# Reading an antibody interface on a bacterial cupin

The surface this antibody Fv covers is a stretch of β-strands and neighbouring loops, where aromatic and aliphatic side chains lie among charged and polar ones. It belongs to the target, a bacterial cupin type-2 domain-containing protein.

Target sequence: MGFWNLSTLKLENFRPGIMSKAEFGENLIMVCMEIDANHEDTGHKHAFDQCGIVLEGQIEMFIGGNSRLLNPNETYFIPSGEQHGWKTANTSVKLLDISLKQPQK

Starting antibody: VH: QVQLVQSGAEVKKPGSSVKVSCKASGGTFSDSGFSWVRQAPGQGLEYLGYIIVSRGITNYNEKFKGRVTITADKSTSTAYMELSSLRSEDTAVYYCARDESALTPFFSSEEVWGQGTMVTVSS VL: DVVMTQSPLSLPVTLGQPASISCRSSQSLDASPAYSILNWFQQRPGQSPRRLIYKISDRDSGVPDRFSGSGSGTDFTLKISRVEAEDVGVYYCMQLFYFDITFGQGTKLEIK

Predicted complex (target, then binder):
């Protein structure tokens, strides 16, 4: 595969209220995800960088002590080790997310 | 009806290498992911790594990085796992498993396992 | 790294009765938009492993509907609604968290 059309990409059931499609590369995971309204992740951290862009809808995201409501075309960058989480309110959100593969020697 | 047939049992000396083959029949080899898992006698399952054939992308368990190499040969529809610098602790049955997903390991509704290959490392 | 802990490690069950196997991860698998999967495998005596459940609750092709998976966060469960003789074996959970793939220790199911 290698090319995605984000407007026609077929997402599949991943968890209740979450649809996704992922592509595993040698160094990165690329994920397109759609999250229903009224969902949240109360917070996590991990030892790799992660970033993304909102394609449709809105999501409130916190990274460390900073929180922001993200609209389409707005991005986030989660540095390795930073506590982060998110929630959706009245709308679903569609986003493209990229995570760095855990370093290997 | 995908089937995986692995190479036969091997007895190796410490410090040598072993290369186990996993020949696939049925399905589309290039649309496959192959995972390698081992099981020491009386023990549980331990992940070694995988390959996504269409892209040649590999992932290795950090515990084995530097000693394990996973490859695929499209012309023979065969996946390989090579483990070097063998120790007695590497004595185990080595399994290959196929997933029909060119993008994501362990994602598809179908997964097939080989019969296992016993590798014994002894002096 | 993520550790998967199963309980019980040995599970004697009477034929026709339900069975439940627990798997706990050291890190929540609800991390979204993170990519994470929890699968269940069965290994009958003398056989290769077989996947039963993928993506927490989806049954693999040909798996009887008496097998079900559930859970979220760090706690996951495989249930067998009524145990049959062919269910004897060892059951493993497996998590994928981004690139980290880890099996639990296994739960040996026996008929008493």

All structures and binding effects here are computed estimates that experiments would have to confirm.

Antibody residues are marked heavy or light, and unmarked residues are the target's. Numbering is sequential along each chain. Each variant is made from the incumbent, the best design so far.

## Heavy A102P and light L29A+A34G

Any predicted binding penalty from heavy A102P with light L29A+A34G?

Result: None; it's a bonus, and this variant becomes the incumbent.

Heavy position 102 makes no lasting contact either way, though proline may stiffen CDR-H3. In CDR-L1, light Ala29 only grazes Arg15, where leucine made a backbone hydrogen bond. Light Gly34 still brushes Met33 and Gln50, and trades Phe14 for Asp97. These contacts do not explain the gain.

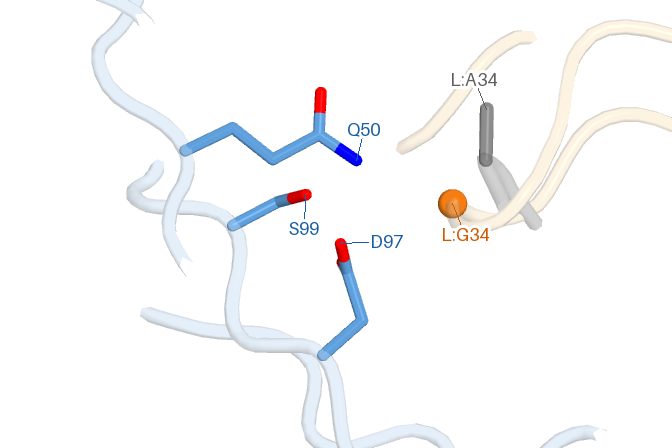
Light A34G near target Gln50, Asp97 and Ser99, with the old side chain gray, the new residue orange and the target's residues blue. Here and below, any dashes link polar atoms that lie close in one sampled model; the discussion ignores those that don't recur across predictions.

## Light S32F+F99D

Consider light S32F+F99D. Does it raise, lower, or preserve predicted binding?

Result: Lowers it, so the incumbent stays.

Light Ser32 hydrogen-bonds to Arg15 and, through backbone, to Asp41 and Trp86. Phenylalanine exchanges those bonds for packing against Met33, Gln50, Trp86 and Asp97. In CDR-L3, light Asp99 bonds to the Gln102 backbone but abandons Leu28 and Ile29, nonpolar neighbours better suited to the former ring. Either trade could be costly.

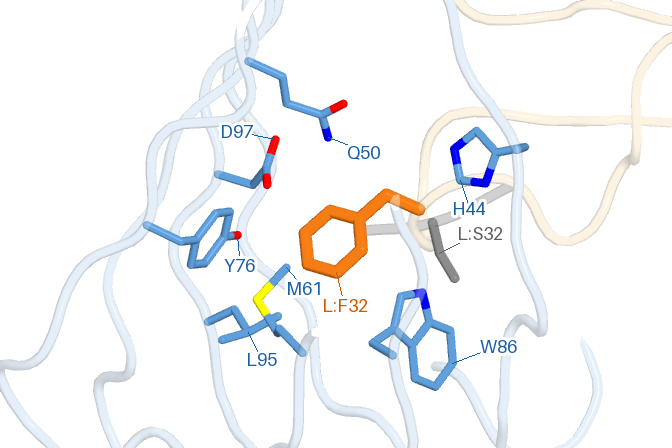
Light S32F among target Gln50, Trp86 and Asp97.

## Heavy F107N and light S28L

Is the variant with heavy F107N and light S28L a poorer predicted binder than the incumbent?

Result: Yes, a poorer one, and it is set aside.

Heavy Phe107 in CDR-H3 rests against Glu12 and Phe14, whereas the smaller, polar asparagine only skims Glu12. Light Leu28 adds a CDR-L1 contact with His44, but that loop loses packing on Trp86 and Met61. The losses apparently outweigh the addition.

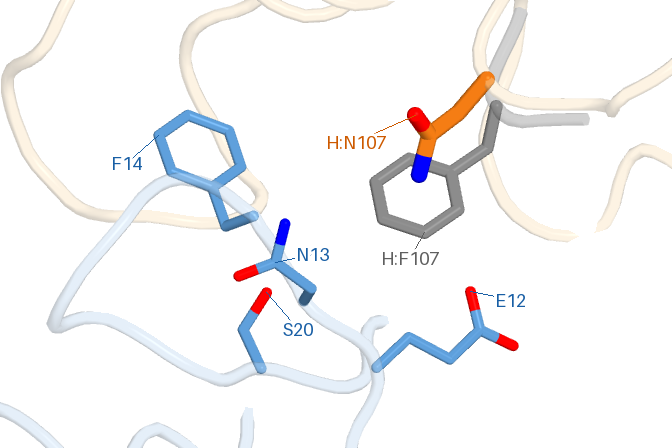
Heavy F107N beside target Glu12 and Phe14.

## Heavy S54K and light Y35F

Are heavy S54K and light Y35F likely to make the antibody stickier toward the target?

Result: Yes, it is predicted to be stickier, and both carry forward.

Heavy Lys54 in CDR-H2 reaches Met1, which serine did not, although this contact later fades. Light Tyr35 lies against Phe14, Ala22, Phe24 and Val31, and phenylalanine settles against Phe24, Ile29 and Val31. Shedding a hydroxyl plausibly suits so oily a patch, but neither replacement is tested alone. Elsewhere, light Pro33 gains Trp86, and light Tyr98 loses its hydrogen bond to Gln50.

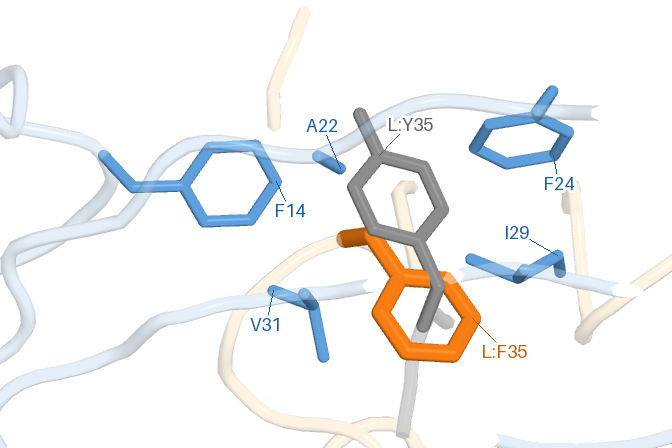
Light Y35F among target Phe14, Ala22, Phe24, Ile29 and Val31.

## Light I56Q+L96I

Any computed binding penalty from light I56Q+L96I?

Result: None; the pair is a bonus and joins the incumbent.

Light position 56 in CDR-L2 stays at the fringe of Arg15, where a polar side chain may be more comfortable. Light Ile96 in CDR-L3 gives up leucine's contact with Phe24, while heavy Phe107 picks up Glu12. The contacts offer no clear reason for the improvement.

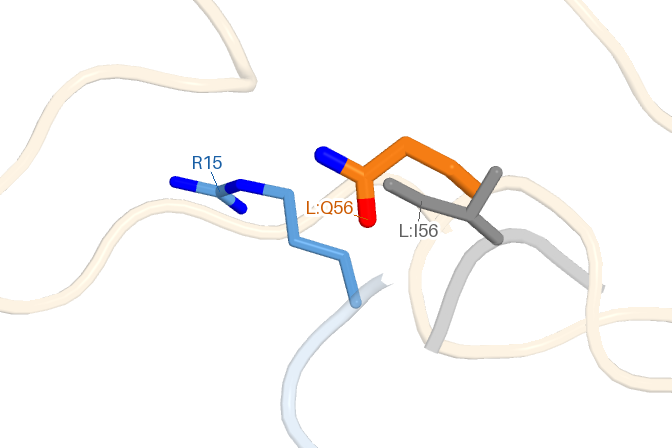
Light I56Q next to target Arg15.

## Heavy I52F+I57R

Consider heavy I52F+I57R. Does modelled binding rise, fall, or hold?

Result: It falls steeply, and the incumbent stands.

In the incumbent's CDR-H2, heavy Ile52 brushes Phe24 and heavy Ile57 lies against Gly25 and Glu26. Larger side chains may crowd this close approach to a target loop. The variant cannot be placed reliably, however, so its contacts are unknown.

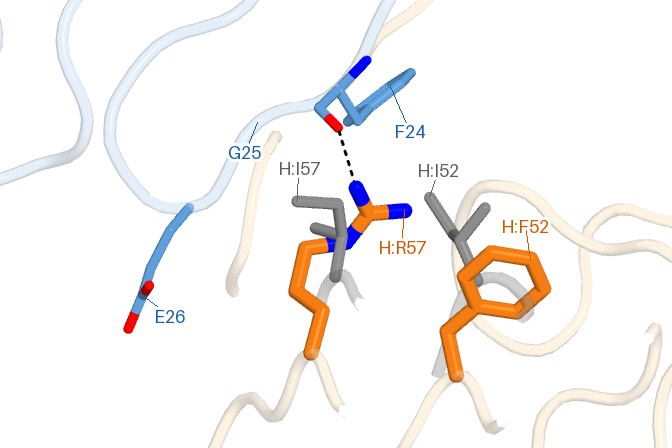
Heavy I52F+I57R with target Phe24, Gly25 and Glu26.

## Heavy K54Y and light G34P+S36G

Is the variant with heavy K54Y and light G34P+S36G expected to bind more poorly than the incumbent?

Result: Yes, far more poorly, and it is dropped.

Heavy Tyr54 finds Met1. Light Pro34 presses against Ala22, Phe24 and Ile29, a different neighbourhood from glycine's, while light Gly36 loses serine's backbone hydrogen bond to Arg15. Proline restricts a backbone and glycine loosens it, so together they may reshape CDR-L1. Heavy-chain contacts also rearrange.

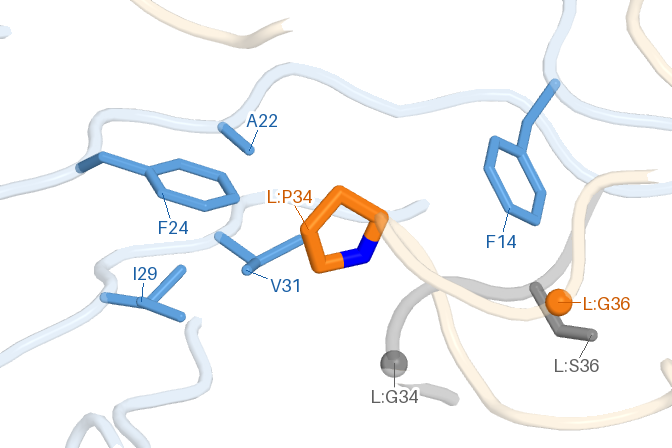
Light G34P+S36G near target Ala22, Phe24 and Ile29, with the old binder laid onto the new pose.

## Light A31I+P33M+F99I

Is light A31I+P33M+F99I likely to make the antibody stickier?

Result: No, it is predicted to be much less sticky, and nothing is kept.

No trustworthy pose emerges, leaving only the old contacts as clues. Light Ala31 and light Pro33 make backbone hydrogen bonds to Arg15 and Gln50 respectively, the alanine touching His44 and the proline Leu95 and Asp97. Light Phe99 spans Phe24, Glu26 through Ile29, and Lys101. The replacements may overfill the CDR-L1 site while underfilling the CDR-L3 one.

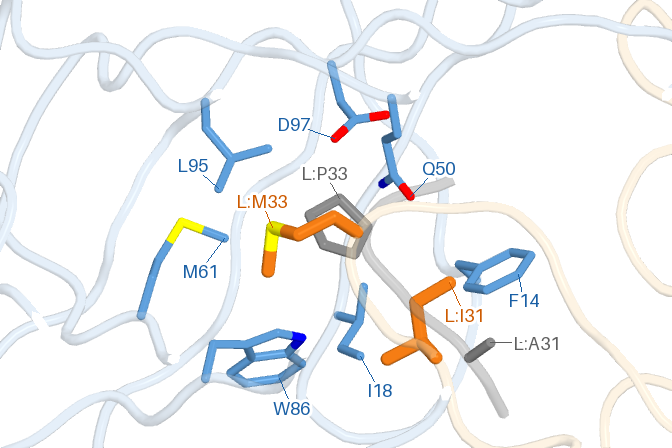
Light A31I+P33M near target Gln50, Trp86, Leu95 and Asp97.

## Heavy L103Y+P105I and light F99Y

Any predicted binding penalty from heavy L103Y+P105I with light F99Y?

Result: Yes, a large penalty, so the incumbent remains.

Heavy Tyr103 keeps leucine's contacts with Met1, Glu23 and Phe24, adding a hydrogen bond to the Met1 backbone. Heavy Ile105 sits on Phe24 as proline did. Light Tyr99 bonds to the backbones of Gly25 and Leu28 but leaves Phe24 and Glu26. Meanwhile, heavy Thr104 loses its bond to Ala22, and light Ser32 its bond to Trp86. New hydrogen bonds apparently need not repay the disruption of existing ones.

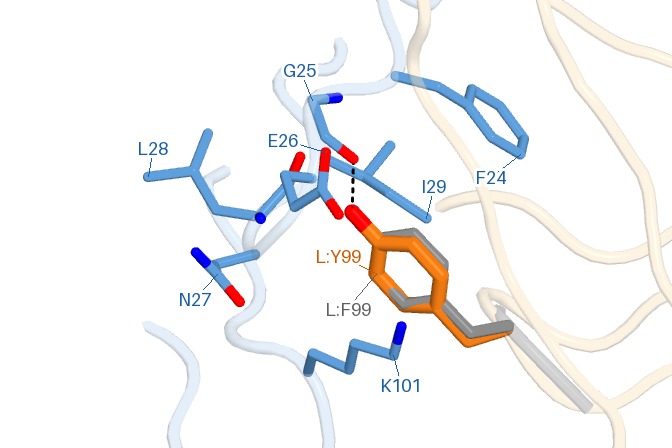
Light F99Y beside target Phe24 through Ile29 and Lys101.

## Heavy G33S+E100S+S101N

Consider heavy G33S+E100S+S101N. Does it raise, lower, or preserve computed binding?

Result: Raises it, and all three carry forward.

These CDR-H1 and CDR-H3 positions make no persistent target contact before or after. Light Gln27 gains a hydrogen bond to the Lys45 backbone. The benefit may be indirect, through loop shape or the removal of a negative charge, but the contacts cannot settle this.

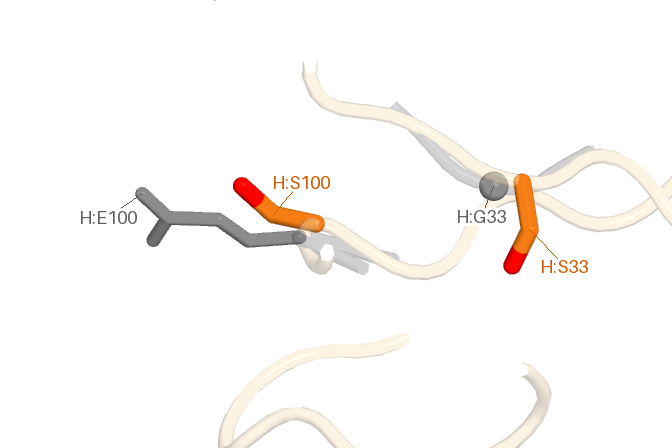
Heavy G33S+E100S, with no target residue close enough to draw.

## Light D30P+G34L+F97L

Is the light D30P+G34L+F97L variant a poorer modelled binder than the incumbent?

Result: Yes, a far poorer one, and it is discarded.

Light Asp30 lies against Arg15 with a backbone hydrogen bond, whereas proline engages Thr42. Light Leu34 presses on Met33, Trp86 and Asp97 where glycine made only glancing contacts, suggesting a rearranged loop. In CDR-L3, light Leu97 loses the aromatic packing that phenylalanine made with His46 and Phe48.

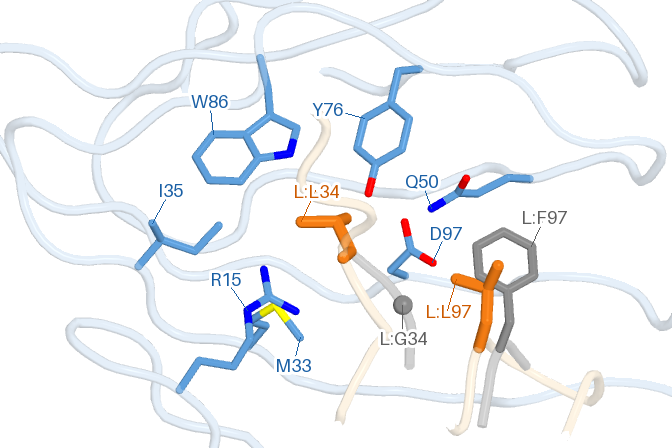
Light G34L+F97L with target Arg15, Met33, Trp86 and Asp97.

## Light D30E+D58E+F97N

Is light D30E+D58E+F97N likely to make the antibody stickier?

Result: No, the prediction is far less sticky, and the incumbent stays.

Light Glu30 retains aspartate's charge but loses its close hold on Arg15, so charge alone seems insufficient. Light Glu58 in CDR-L2 comes just within reach of Asn13. Light Asn97, like leucine before it, fails to engage His46 and Phe48. That shared loss suggests the ring matters, without isolating it.

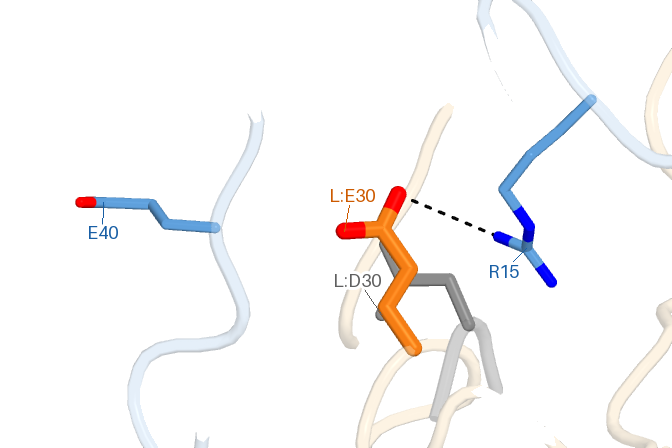
Light D30E near target Arg15 and Glu40.

## Heavy Y50I and light F97L+Y98W

Any expected binding penalty from heavy Y50I with light F97L+Y98W?

Result: Yes, a severe one, and none is adopted.

In the incumbent, heavy Tyr50 in CDR-H2 skims Phe24, light Phe97 meets His46 and Phe48, and light Tyr98 fits against Ile29, Phe48 and Ser99. Removing one CDR-L3 ring and enlarging its neighbour could spoil that fit, though the variant's placement is too uncertain to tell.

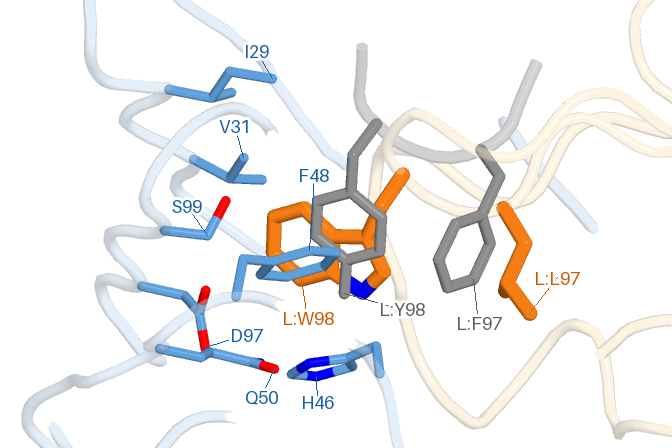
Light F97L+Y98W with target Ile29, His46, Phe48 and Ser99.

## Heavy L103W and light S32F

Consider heavy L103W with light S32F. Does predicted binding rise, fall, or hold?

Result: It falls sharply, leaving the incumbent in place.

The pose shifts. Heavy Trp103 lands on Arg15 and Pro16, giving up leucine's packing on Met1 and Glu23 and its backbone pairing with Phe24. Light Phe32 again substitutes packing for serine's hydrogen bonds. The added bulk may be incompatible with the original fit.

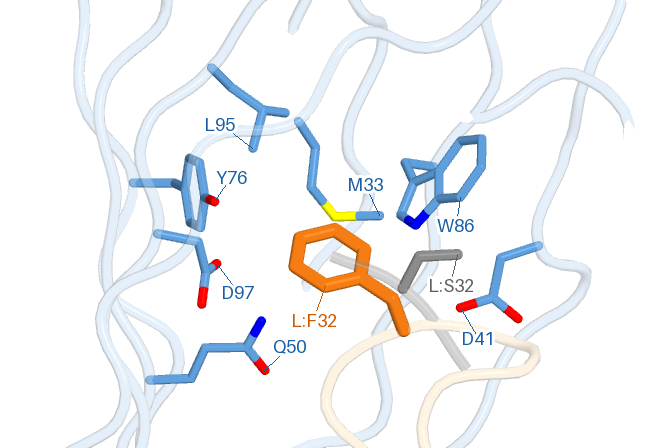
Light S32F among target Met33, Asp41, Trp86 and Asp97.

## Heavy R55G and light Y98F

Is the variant with heavy R55G and light Y98F a poorer predicted binder than the incumbent?

Result: Yes, much poorer, and it is not retained.

Glycine cannot form the salt bridge that heavy Arg55 in CDR-H2 makes with Glu23. Light Phe98 keeps the ring that met Ile29, Phe48 and Ser99, lacking only the hydroxyl. The salt bridge seems the likelier cause, but with paired replacements and no dependable pose, that remains an inference.

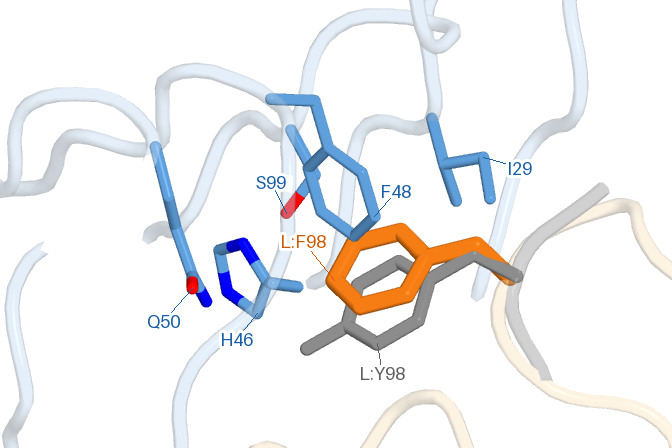
Light Y98F near target Ile29, Phe48 and Ser99, with the variant laid onto the earlier design's pose.

## What this target wants from a binder

The best design carries heavy G33S+S54K+E100S+S101N+A102P and light L29A+A34G+Y35F+I56Q+L96I. It is predicted to bind far better than the start, with a confidently modelled interface.

Final antibody: VH: QVQLVQSGAEVKKPGSSVKVSCKASGGTFSDSSFSWVRQAPGQGLEYLGYIIVKRGITNYNEKFKGRVTITADKSTSTAYMELSSLRSEDTAVYYCARDSNPLTPFFSSEEVWGQGTMVTVSS VL: DVVMTQSPLSLPVTLGQPASISCRSSQSADASPGFSILNWFQQRPGQSPRRLIYKQSDRDSGVPDRFSGSGSGTDFTLKISRVEAEDVGVYYCMQIFYFDITFGQGTKLEIK

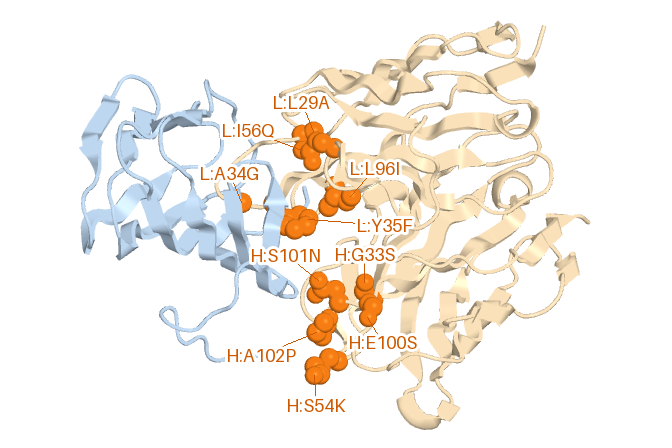
The whole final complex, with the target pale blue, the binder pale orange and side chains that differ from the start as orange spheres.

Because every variant combines replacements, preferences at single positions are inferred. In CDR-L1, the predictions favor compact residues that preserve hydrogen bonding to Arg15, Asp41, Gln50 and Trp86: light Asp30, Ala31, Ser32, Pro33 and Ser36, with glycine at light 34. Light Phe35 covers the nonpolar patch around Phe14 and Phe24.

In CDR-L3, they favor aromatic rings, with light Phe97 against His46 and Phe48, light Tyr98 against Ile29 and Phe48, and light Phe99 along Glu26 through Ile29.

On the heavy chain, they favor a positive heavy Arg55 opposite Glu23, an aliphatic heavy Ile57 by Gly25, and an aromatic heavy Phe107 on Phe14. Around Phe24, they prefer the moderately sized heavy Leu103, Thr104 and Pro105.

Predicted gains come with modest or peripheral changes. The predictions disfavor adding bulk at these close contacts, putting new prolines in CDR-L1, and removing the contacting rings or the salt bridge.